# Changes to a minibinder for an SCP2 sterol-binding domain-containing protein

The target is an SCP2 sterol-binding domain-containing protein from Actinomycetes.

Target sequence: MSIDIARVEQMESQEFAAWVGSLSDDELRGITGSVRERLLDYVFGAIPEAFQAERAGDGSARIGFSITGDGGPDRYAVVVDNGTCTVEKNPEQEPGASLTLGLAEFLHLIVGTANPVTMVMFGKIKVAGELAQVLAFQRWFEMPRA

Starting binder sequence: SRRIRRAVIAFMEAVFVKGLEKGEDVEDILEQARELYREQLAAAEAHNDEEMKAYIRRLHGEARELARKGDLEGLREVFRRNAAAL

The two are predicted to dock like this:
């Protein structure tokens, strides 16, 4: 299967969610190499747009993501501090909570077809650290839906 | 299964026990707990797991009762007992 990553990078959030929903989990896991790297950078770069500053107030969290796959884990952190949200690639600072999940699971989380409580319950996400930060992520971010 | 029950307990501890330890208002804790309850039940329902639904209902019922009383030690005991039973 061939992915036109440049086209994917131009999608609006609802179109992106529909695109993810049009692929099977096996097809999602088959996204590798430079296409996978560009996809992850695109998705993580868009996460701050889903951030709801009013819901976070003066709350803070550093939530690490370790996306598994053939290329080894790709690591990012979503950082919320005093009403702002930023994303770090290859973070050096230890997170308050760390989520380990595959690409398919991550994409379903981001497009709102799965939630972190369910994914942890059924072993789709491994969590280390403060579970309260997982719940904060869920509360502070409004994920797009297809 | 044991993994699912452990996750249920861990998230409930994060809401109930950590909330009271930090001095959060009981009504805010109960609101967060209602959201968690809904999500955990929906997950169990999606997997047709009636035993897990019953477990979730019972544990949340006990925890809500103790939280309304501000009973932090009772909450710790409930979660400790259920975790030890796994």
């Amino acid at each position: 299967m061939s992915i036109d990553i440049a086209r994917v990078e131009q999608m609006e959030s609802q179109e992106f969610a529909a695109w993810v929903g049009s692929l099977s989990d096996d097809e999602l896991r088959g996204i590798t190499g430079s296409v996978r790297e560009r996809l992850l950078d695109y998705v993580f770069g868009a996460i701050p747009e889903a951030f709801q500053a009013e819901r976070a107030g003066d709350g803070s969290a550093r939530i690490g993501f370790s996306i598994t796959g053939d290329g080894g884990p790709d690591r990012y952190a979503v950082v919320v501090d005093n009403g702002t949200c930023t994303v770090e690639k290859n973070p050096e600072q230890e997170p308050g909570a760390s989520l380990t999940l595959g690409l398919a699971e991550f994409l379903h989380l981001i497009v709102g077809t799965a939630n972190p409580v369910t994914m942890v319950m059924f072993g789709k996400i491994k969590v280390a650290g403060e579970l309260a930060q997982v719940l904060a992520f869920q509360r502070w971010f409004e994920m797009p839906r297809a | 299964s044991r993994r699912i029950r452990r996750a249920v307990i861990a998230f409930m501890e994060a809401v109930f026990v950590k909330g009271l330890e930090k001095g959060e208002d009981v009504e805010d804790i109960l609101e967060q707990a209602r959201e968690l309850y809904r999500e955990q039940l929906a997950a169990a329902e999606a997997h047709n797991d009636e035993e897990m639904k019953a477990y979730i209902r019972r544990l949340h019922g006990e925890a809500r009762e103790l939280a309304r009383k501000g009973d932090l030690e009772g909450l710790r005991e409930v979660f400790r007992r259920n975790a030890a039973a796994l």

All structures and shifts in binding described here are computed predictions, not measurements.

## Variant 1: Phe11→Tyr

Phe11→Tyr is a probable impairment to binding. Phe11, in the binder's first helix, sits against a hydrophobic patch formed by the target's Val117, Val120, Leu131, Val134 and Leu135. Tyrosine loses Val134, and its hydroxyl is probably unwelcome in such oily surroundings. New contacts elsewhere, including hydrogen bonds to the target's Arg139 and Met121 backbone, do not compensate. The starting binder remains the best design so far.

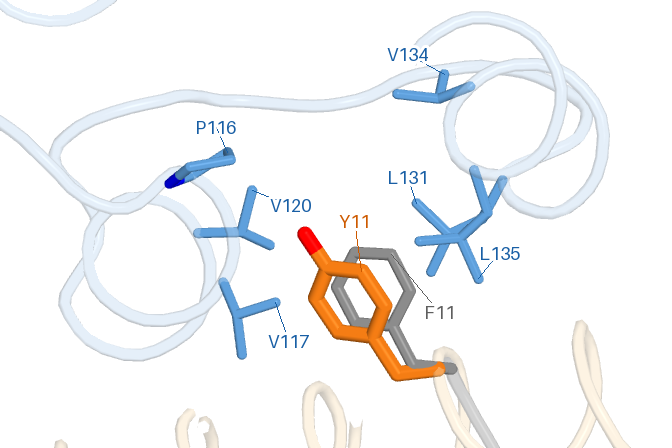
Phe11→Tyr among the target's Val117, Val120, Leu131, Val134 and Leu135, with the old side chain gray, the new one orange and target residues blue. Throughout, dashed lines are the polar contacts of just the one model drawn; the text counts only contacts that most of the models share.

## Variant 2: Val15→Ala

Set against the best design so far, Val15→Ala is predicted to bind about equally well. Valine and alanine at this first-helix position both only graze the target's Leu135, so trimming the side chain seems to remove little of value. Val15 stays.

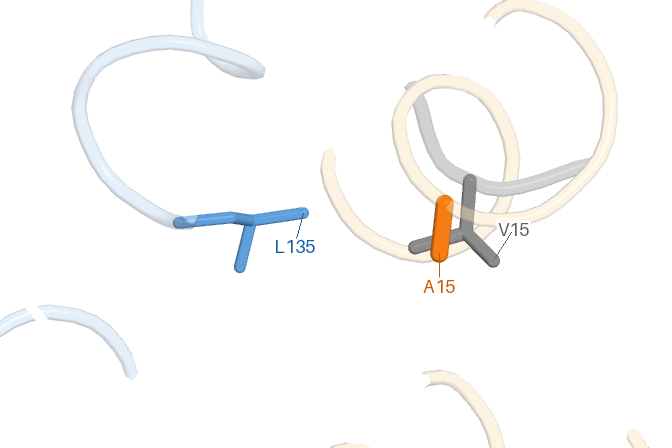
Val15→Ala beside the target's Leu135.

## Variant 3: Phe11→Ala

Phe11→Ala in the binder is expected to lower affinity for the target sharply. Where the ring reaches across the hydrophobic patch, alanine's methyl group merely brushes the target's Leu131 and Leu135. The same kind of trimming that is harmless at position 15 probably leaves a gap in the heart of the interface here. Phe11 is retained.

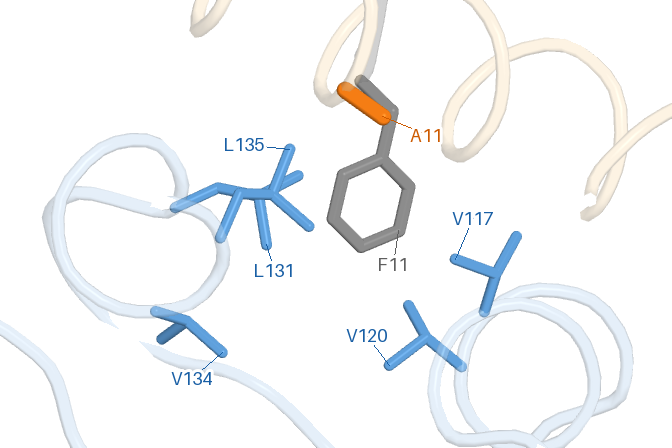
Phe11→Ala with the target's Val117, Val120, Leu131, Val134 and Leu135.

## Variant 4: Ala7→Phe

When it comes to Ala7→Phe, predicted binding stays about where it was. Ala7, one helical turn from Phe11, touches the target's Met121. Phenylalanine keeps that contact and extends to Val120 and Val127, while the binder's Glu39 meets the target's Asn115. The contacts do not explain why this extra coverage brings no gain, and the change is left out.

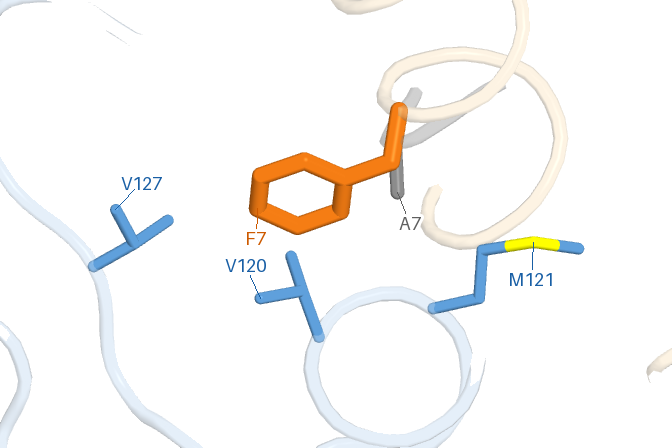
Ala7→Phe near the target's Val120, Met121 and Val127.

## Variant 5: Glu39→Gln

It would seem that Glu39→Gln leaves predicted affinity higher. Glu39, in the binder's second helix, forms a hydrogen bond with the target's Gln138. Glutamine preserves it and also settles against Val117. A neutral amide of the same length probably suits the edge of the hydrophobic patch better than a carboxylate, which is costly to draw out of water. This variant becomes the best design so far, and Gln39 is carried forward.

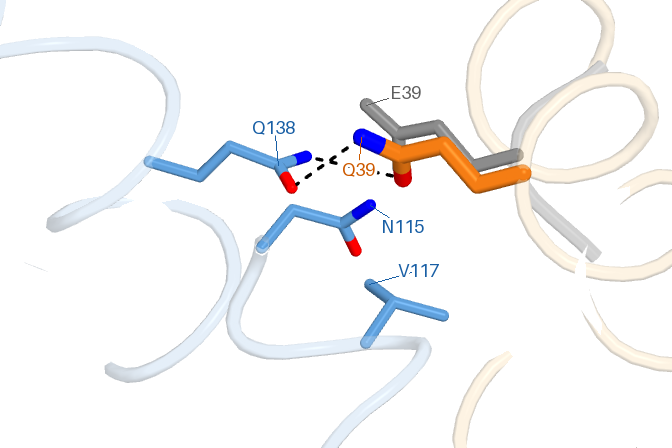
Glu39→Gln with the target's Asn115, Val117 and Gln138.

## Variant 6: Ala43→Glu

Once Ala43→Glu is introduced, the modelled interaction with the target weakens. Ala43, a turn further along the second helix, nestles against the target's Thr118, Met121 and Phe122. Glutamate has the same neighbors, so lost contacts are not the explanation. More likely, a long polar side chain fits poorly in a close, largely nonpolar space. Ala43 is kept.

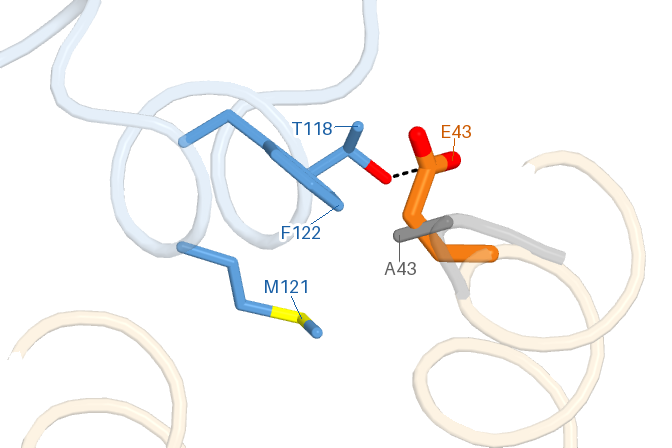
Ala43→Glu against the target's Thr118, Met121 and Phe122.

## Variant 7: Gln39→Asn

Gln39→Asn is a probable setback for binding. Asparagine has the same amide on a side chain one carbon shorter. It still touches the target's Val117, but hydrogen-bonds to Asn115 instead of Gln138. The binder's Phe11 also loses the target's Val134, although its Lys18 gains Ala132. Position 39 appears to need reach as well as neutrality, and glutamine stays.

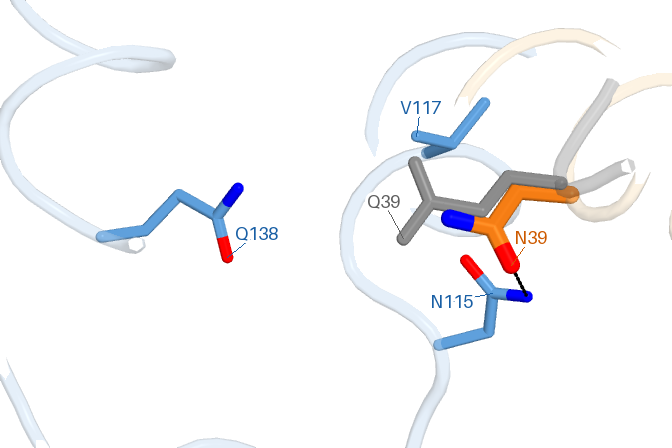
Gln39→Asn with the target's Asn115, Val117 and Gln138.

## Variant 8: Ile4→Trp

Ile4→Trp is predicted to outperform the best design so far. Ile4, near the start of the first helix, touches the target's Met121 and Phe122, whereas tryptophan rests on Met121 alone. Other contacts appear, however: the binder's Ala7 meets the target's Val120, its Met52 meets Phe122, and its Gln32 hydrogen-bonds to Arg139. The broad indole ring may cover the methionine well while letting the whole binder seat more snugly. Trp4 joins Gln39 in the best design so far.

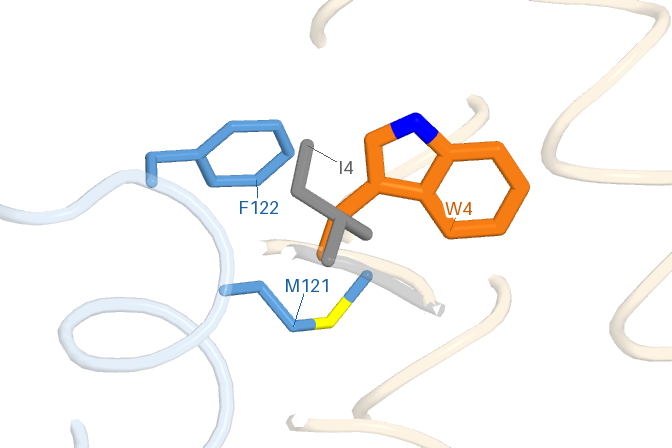
Ile4→Trp beside the target's Met121 and Phe122.

## Variant 9: Arg38→Gln

Arg38→Gln in the binder is expected to leave affinity essentially intact. Although position 38 is next to Gln39 in the second helix, neither arginine nor glutamine makes lasting contact with the target. Consecutive helix residues point about 100 degrees apart, so one can engage a partner while its neighbor misses it. Arg38 remains.

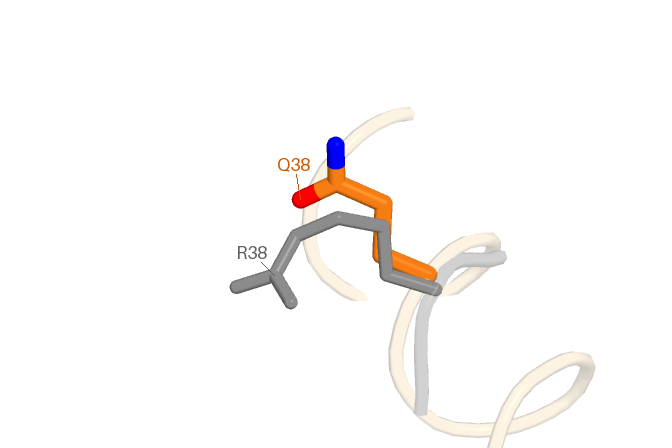
Arg38→Gln, with no target residue close enough to be drawn.

## Variant 10: Phe11→Ile

With Phe11→Ile, predicted binding gets much worse. Isoleucine keeps the target's Val120, Leu131 and Leu135 but misses Val117 and Val134. The loss spreads, as the binder's Trp4 leaves Met121 and its Gln39 gives up the hydrogen bond to Gln138. Hydrophobicity alone is apparently insufficient: the patch seems to need the length and flat shape of the phenyl ring. The change is dropped.

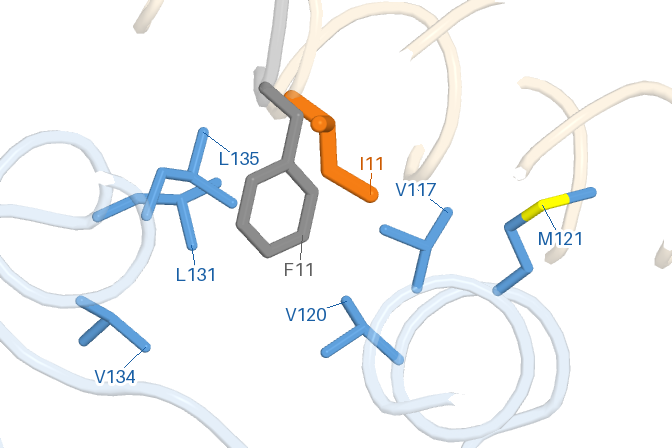
Phe11→Ile among the target's Val117, Val120, Met121, Leu131, Val134 and Leu135.

## Variant 11: His47→Met

His47→Met appears to leave predicted affinity about where it was. Both side chains, late in the second helix, lie against the target's Phe122. With methionine, the binder's Ala46 also reaches Phe122, but its Met52 loses that ring, and its Trp4 and Ala7 lose the target's Met121. The contacts are reshuffled with no clear net effect, so His47 stays.

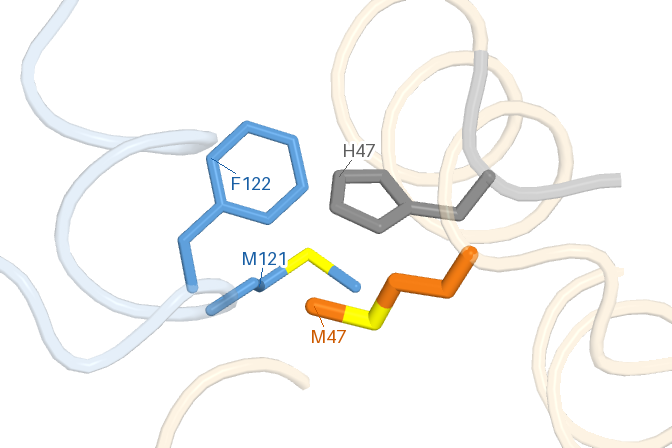
His47→Met near the target's Met121 and Phe122.

## Variant 12: Ala10→Asp

With Ala10→Asp in place, the modelled interaction persists largely unaltered. This first-helix position makes only glancing contact with the target's Leu131, before and after. Although it adjoins Phe11, it is probably exposed enough for a carboxylate to remain in water. The change is not adopted.

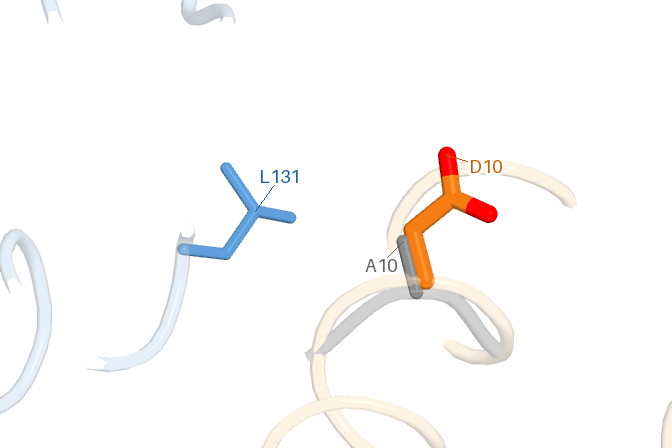
Ala10→Asp beside the target's Leu131.

## Variant 13: Leu36→Ile

Leu36→Ile is a probable impairment to binding, and a large one. Leu36, in the second helix, rests on the target's Val117, while isoleucine only skims Val117 and Leu135. The binder's Ala7 loses the target's Val120, Phe11 loses Val134, and Gln39 loses its hydrogen bond to Gln138, despite new contacts with Asn115, Phe122 and Ala132. Isoleucine has leucine's atoms but branches closer to the backbone, which may be enough to shift how the helices sit on the target. Leu36 is retained.

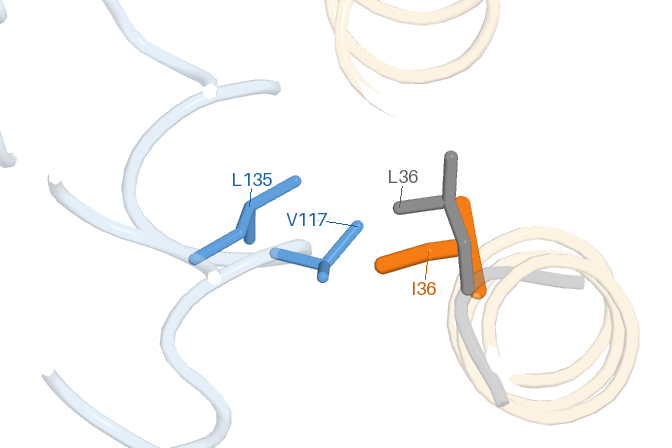
Leu36→Ile with the target's Val117 and Leu135.

## Variant 14: Val8→Ala

In predicted binding, Val8→Ala underperforms the best design so far. Val8 is among the first-helix residues that surround the target's Met121, and alanine can hardly reach it. Unlike Val15, this valine makes a firm contact, so its methyl groups probably supply useful hydrophobic burial. Val8 stays.

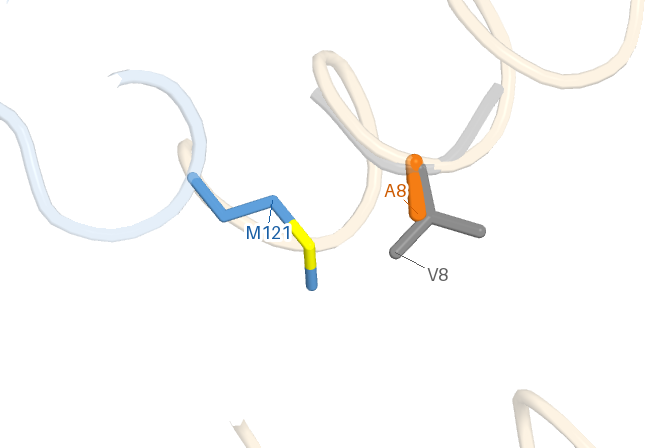
Val8→Ala beside the target's Met121.

## Variant 15: His47→Arg

His47→Arg in the binder is expected to leave affinity roughly unchanged. Arginine lies against the target's Phe122, as histidine does. Since aromatic, nonpolar and positively charged side chains all fare alike here, position 47 seems to be a tolerant spot on the rim of the interface. Histidine is kept.

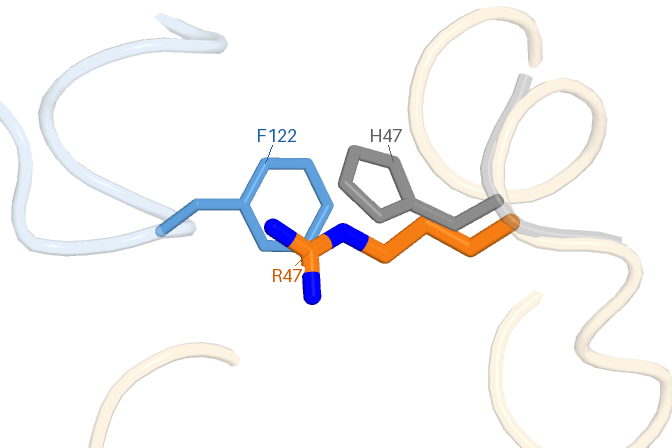
His47→Arg beside the target's Phe122.

## Variant 16: Gln32→Tyr

As for Gln32→Tyr, predicted binding gets far worse. In the best design so far, this second-helix glutamine hydrogen-bonds to the target's Arg139. Tyrosine leans on Arg139 and Leu135 but makes no such bond. Its bulky ring seems a poor substitute for a flexible amide that can accept a hydrogen bond from arginine. Gln32 remains.

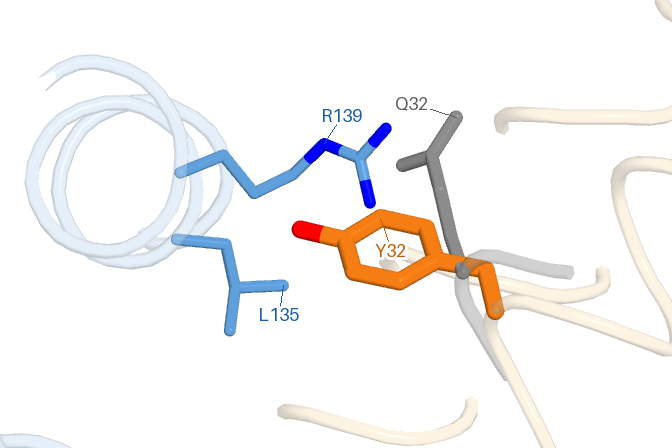
Gln32→Tyr with the target's Leu135 and Arg139.

## Variant 17: Ala43→Gln

Ala43→Gln would seem to leave predicted affinity much lower. Glutamine gains a hydrogen bond to the target's Thr118 and still touches Phe122, but loses alanine's contact with Met121. Elsewhere, the binder's Val8 loses Met121, Leu36 loses Val117, and Gln32 loses its bond to Arg139, although Trp4 gains Phe122. Because neutral glutamine fares even worse than glutamate, size is a likelier problem than charge: a long side chain may prop the surfaces apart. Ala43 stays.

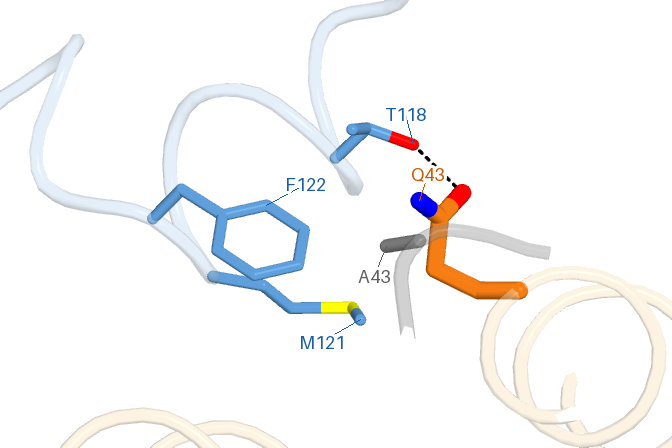
Ala43→Gln against the target's Thr118, Met121 and Phe122.

## Variant 18: Ala7→Phe

Once Ala7→Phe is introduced into the binder carrying Trp4 and Gln39, the modelled interaction weakens greatly. Ala7 already touches the target's Val120 and Met121 here. Phenylalanine adds Val127, but the binder's Trp4 and Ala43 both lose Met121. The same change is neutral in the starting binder, so context matters. Plausibly, two large rings a helical turn apart compete for room around the methionine. Ala7 is retained.

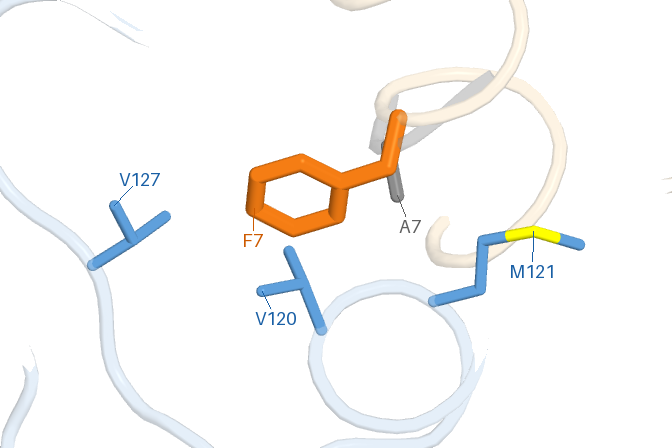
Ala7→Phe near the target's Val120, Met121 and Val127.

## The final design

The best design overall carries Ile4→Trp + Glu39→Gln. It is predicted to bind far better than the starting binder, and its interface is modelled with confidence.

Final binder sequence: SRRWRRAVIAFMEAVFVKGLEKGEDVEDILEQARELYRQQLAAAEAHNDEEMKAYIRRLHGEARELARKGDLEGLREVFRRNAAAL

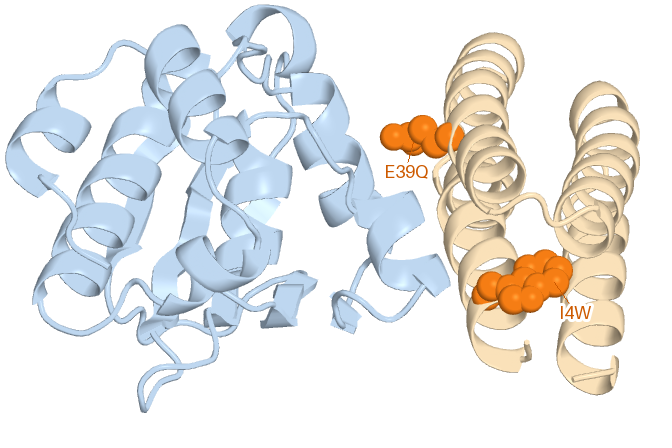
The whole final complex, with the target pale blue, the binder pale orange and the changed side chains, Trp4 and Gln39, as orange spheres.

## What this target wants from a binder

The predictions favor closely fitted nonpolar side chains over two neighboring parts of the target. On the patch formed by Val117, Val120, Leu131, Val134 and Leu135, the binder does best with phenylalanine at position 11, supported by leucine at 36. Even near relatives, tyrosine at 11 or isoleucine at 36, lower predicted affinity. Around the target's Met121 and Phe122, the favored combination is tryptophan at 4, valine at 8, and small alanines at 7 and 43.

At the polar edge, the predictions favor glutamines at binder positions 32 and 39, hydrogen-bonded to the target's Arg139 and Gln138 respectively. Position 39 appears to work best with a side chain that is both neutral and long enough to reach its partner. Binder positions 10, 15, 38 and 47 tolerate the changes tried, without any predicted gain.

The predictions argue against shrinking the binder's Phe11 or Val8, placing long polar side chains at 43, replacing Gln32 with tyrosine, and adding a phenyl ring at 7 alongside Trp4. A new contact or hydrogen bond is most promising when the rest of the interface stays seated.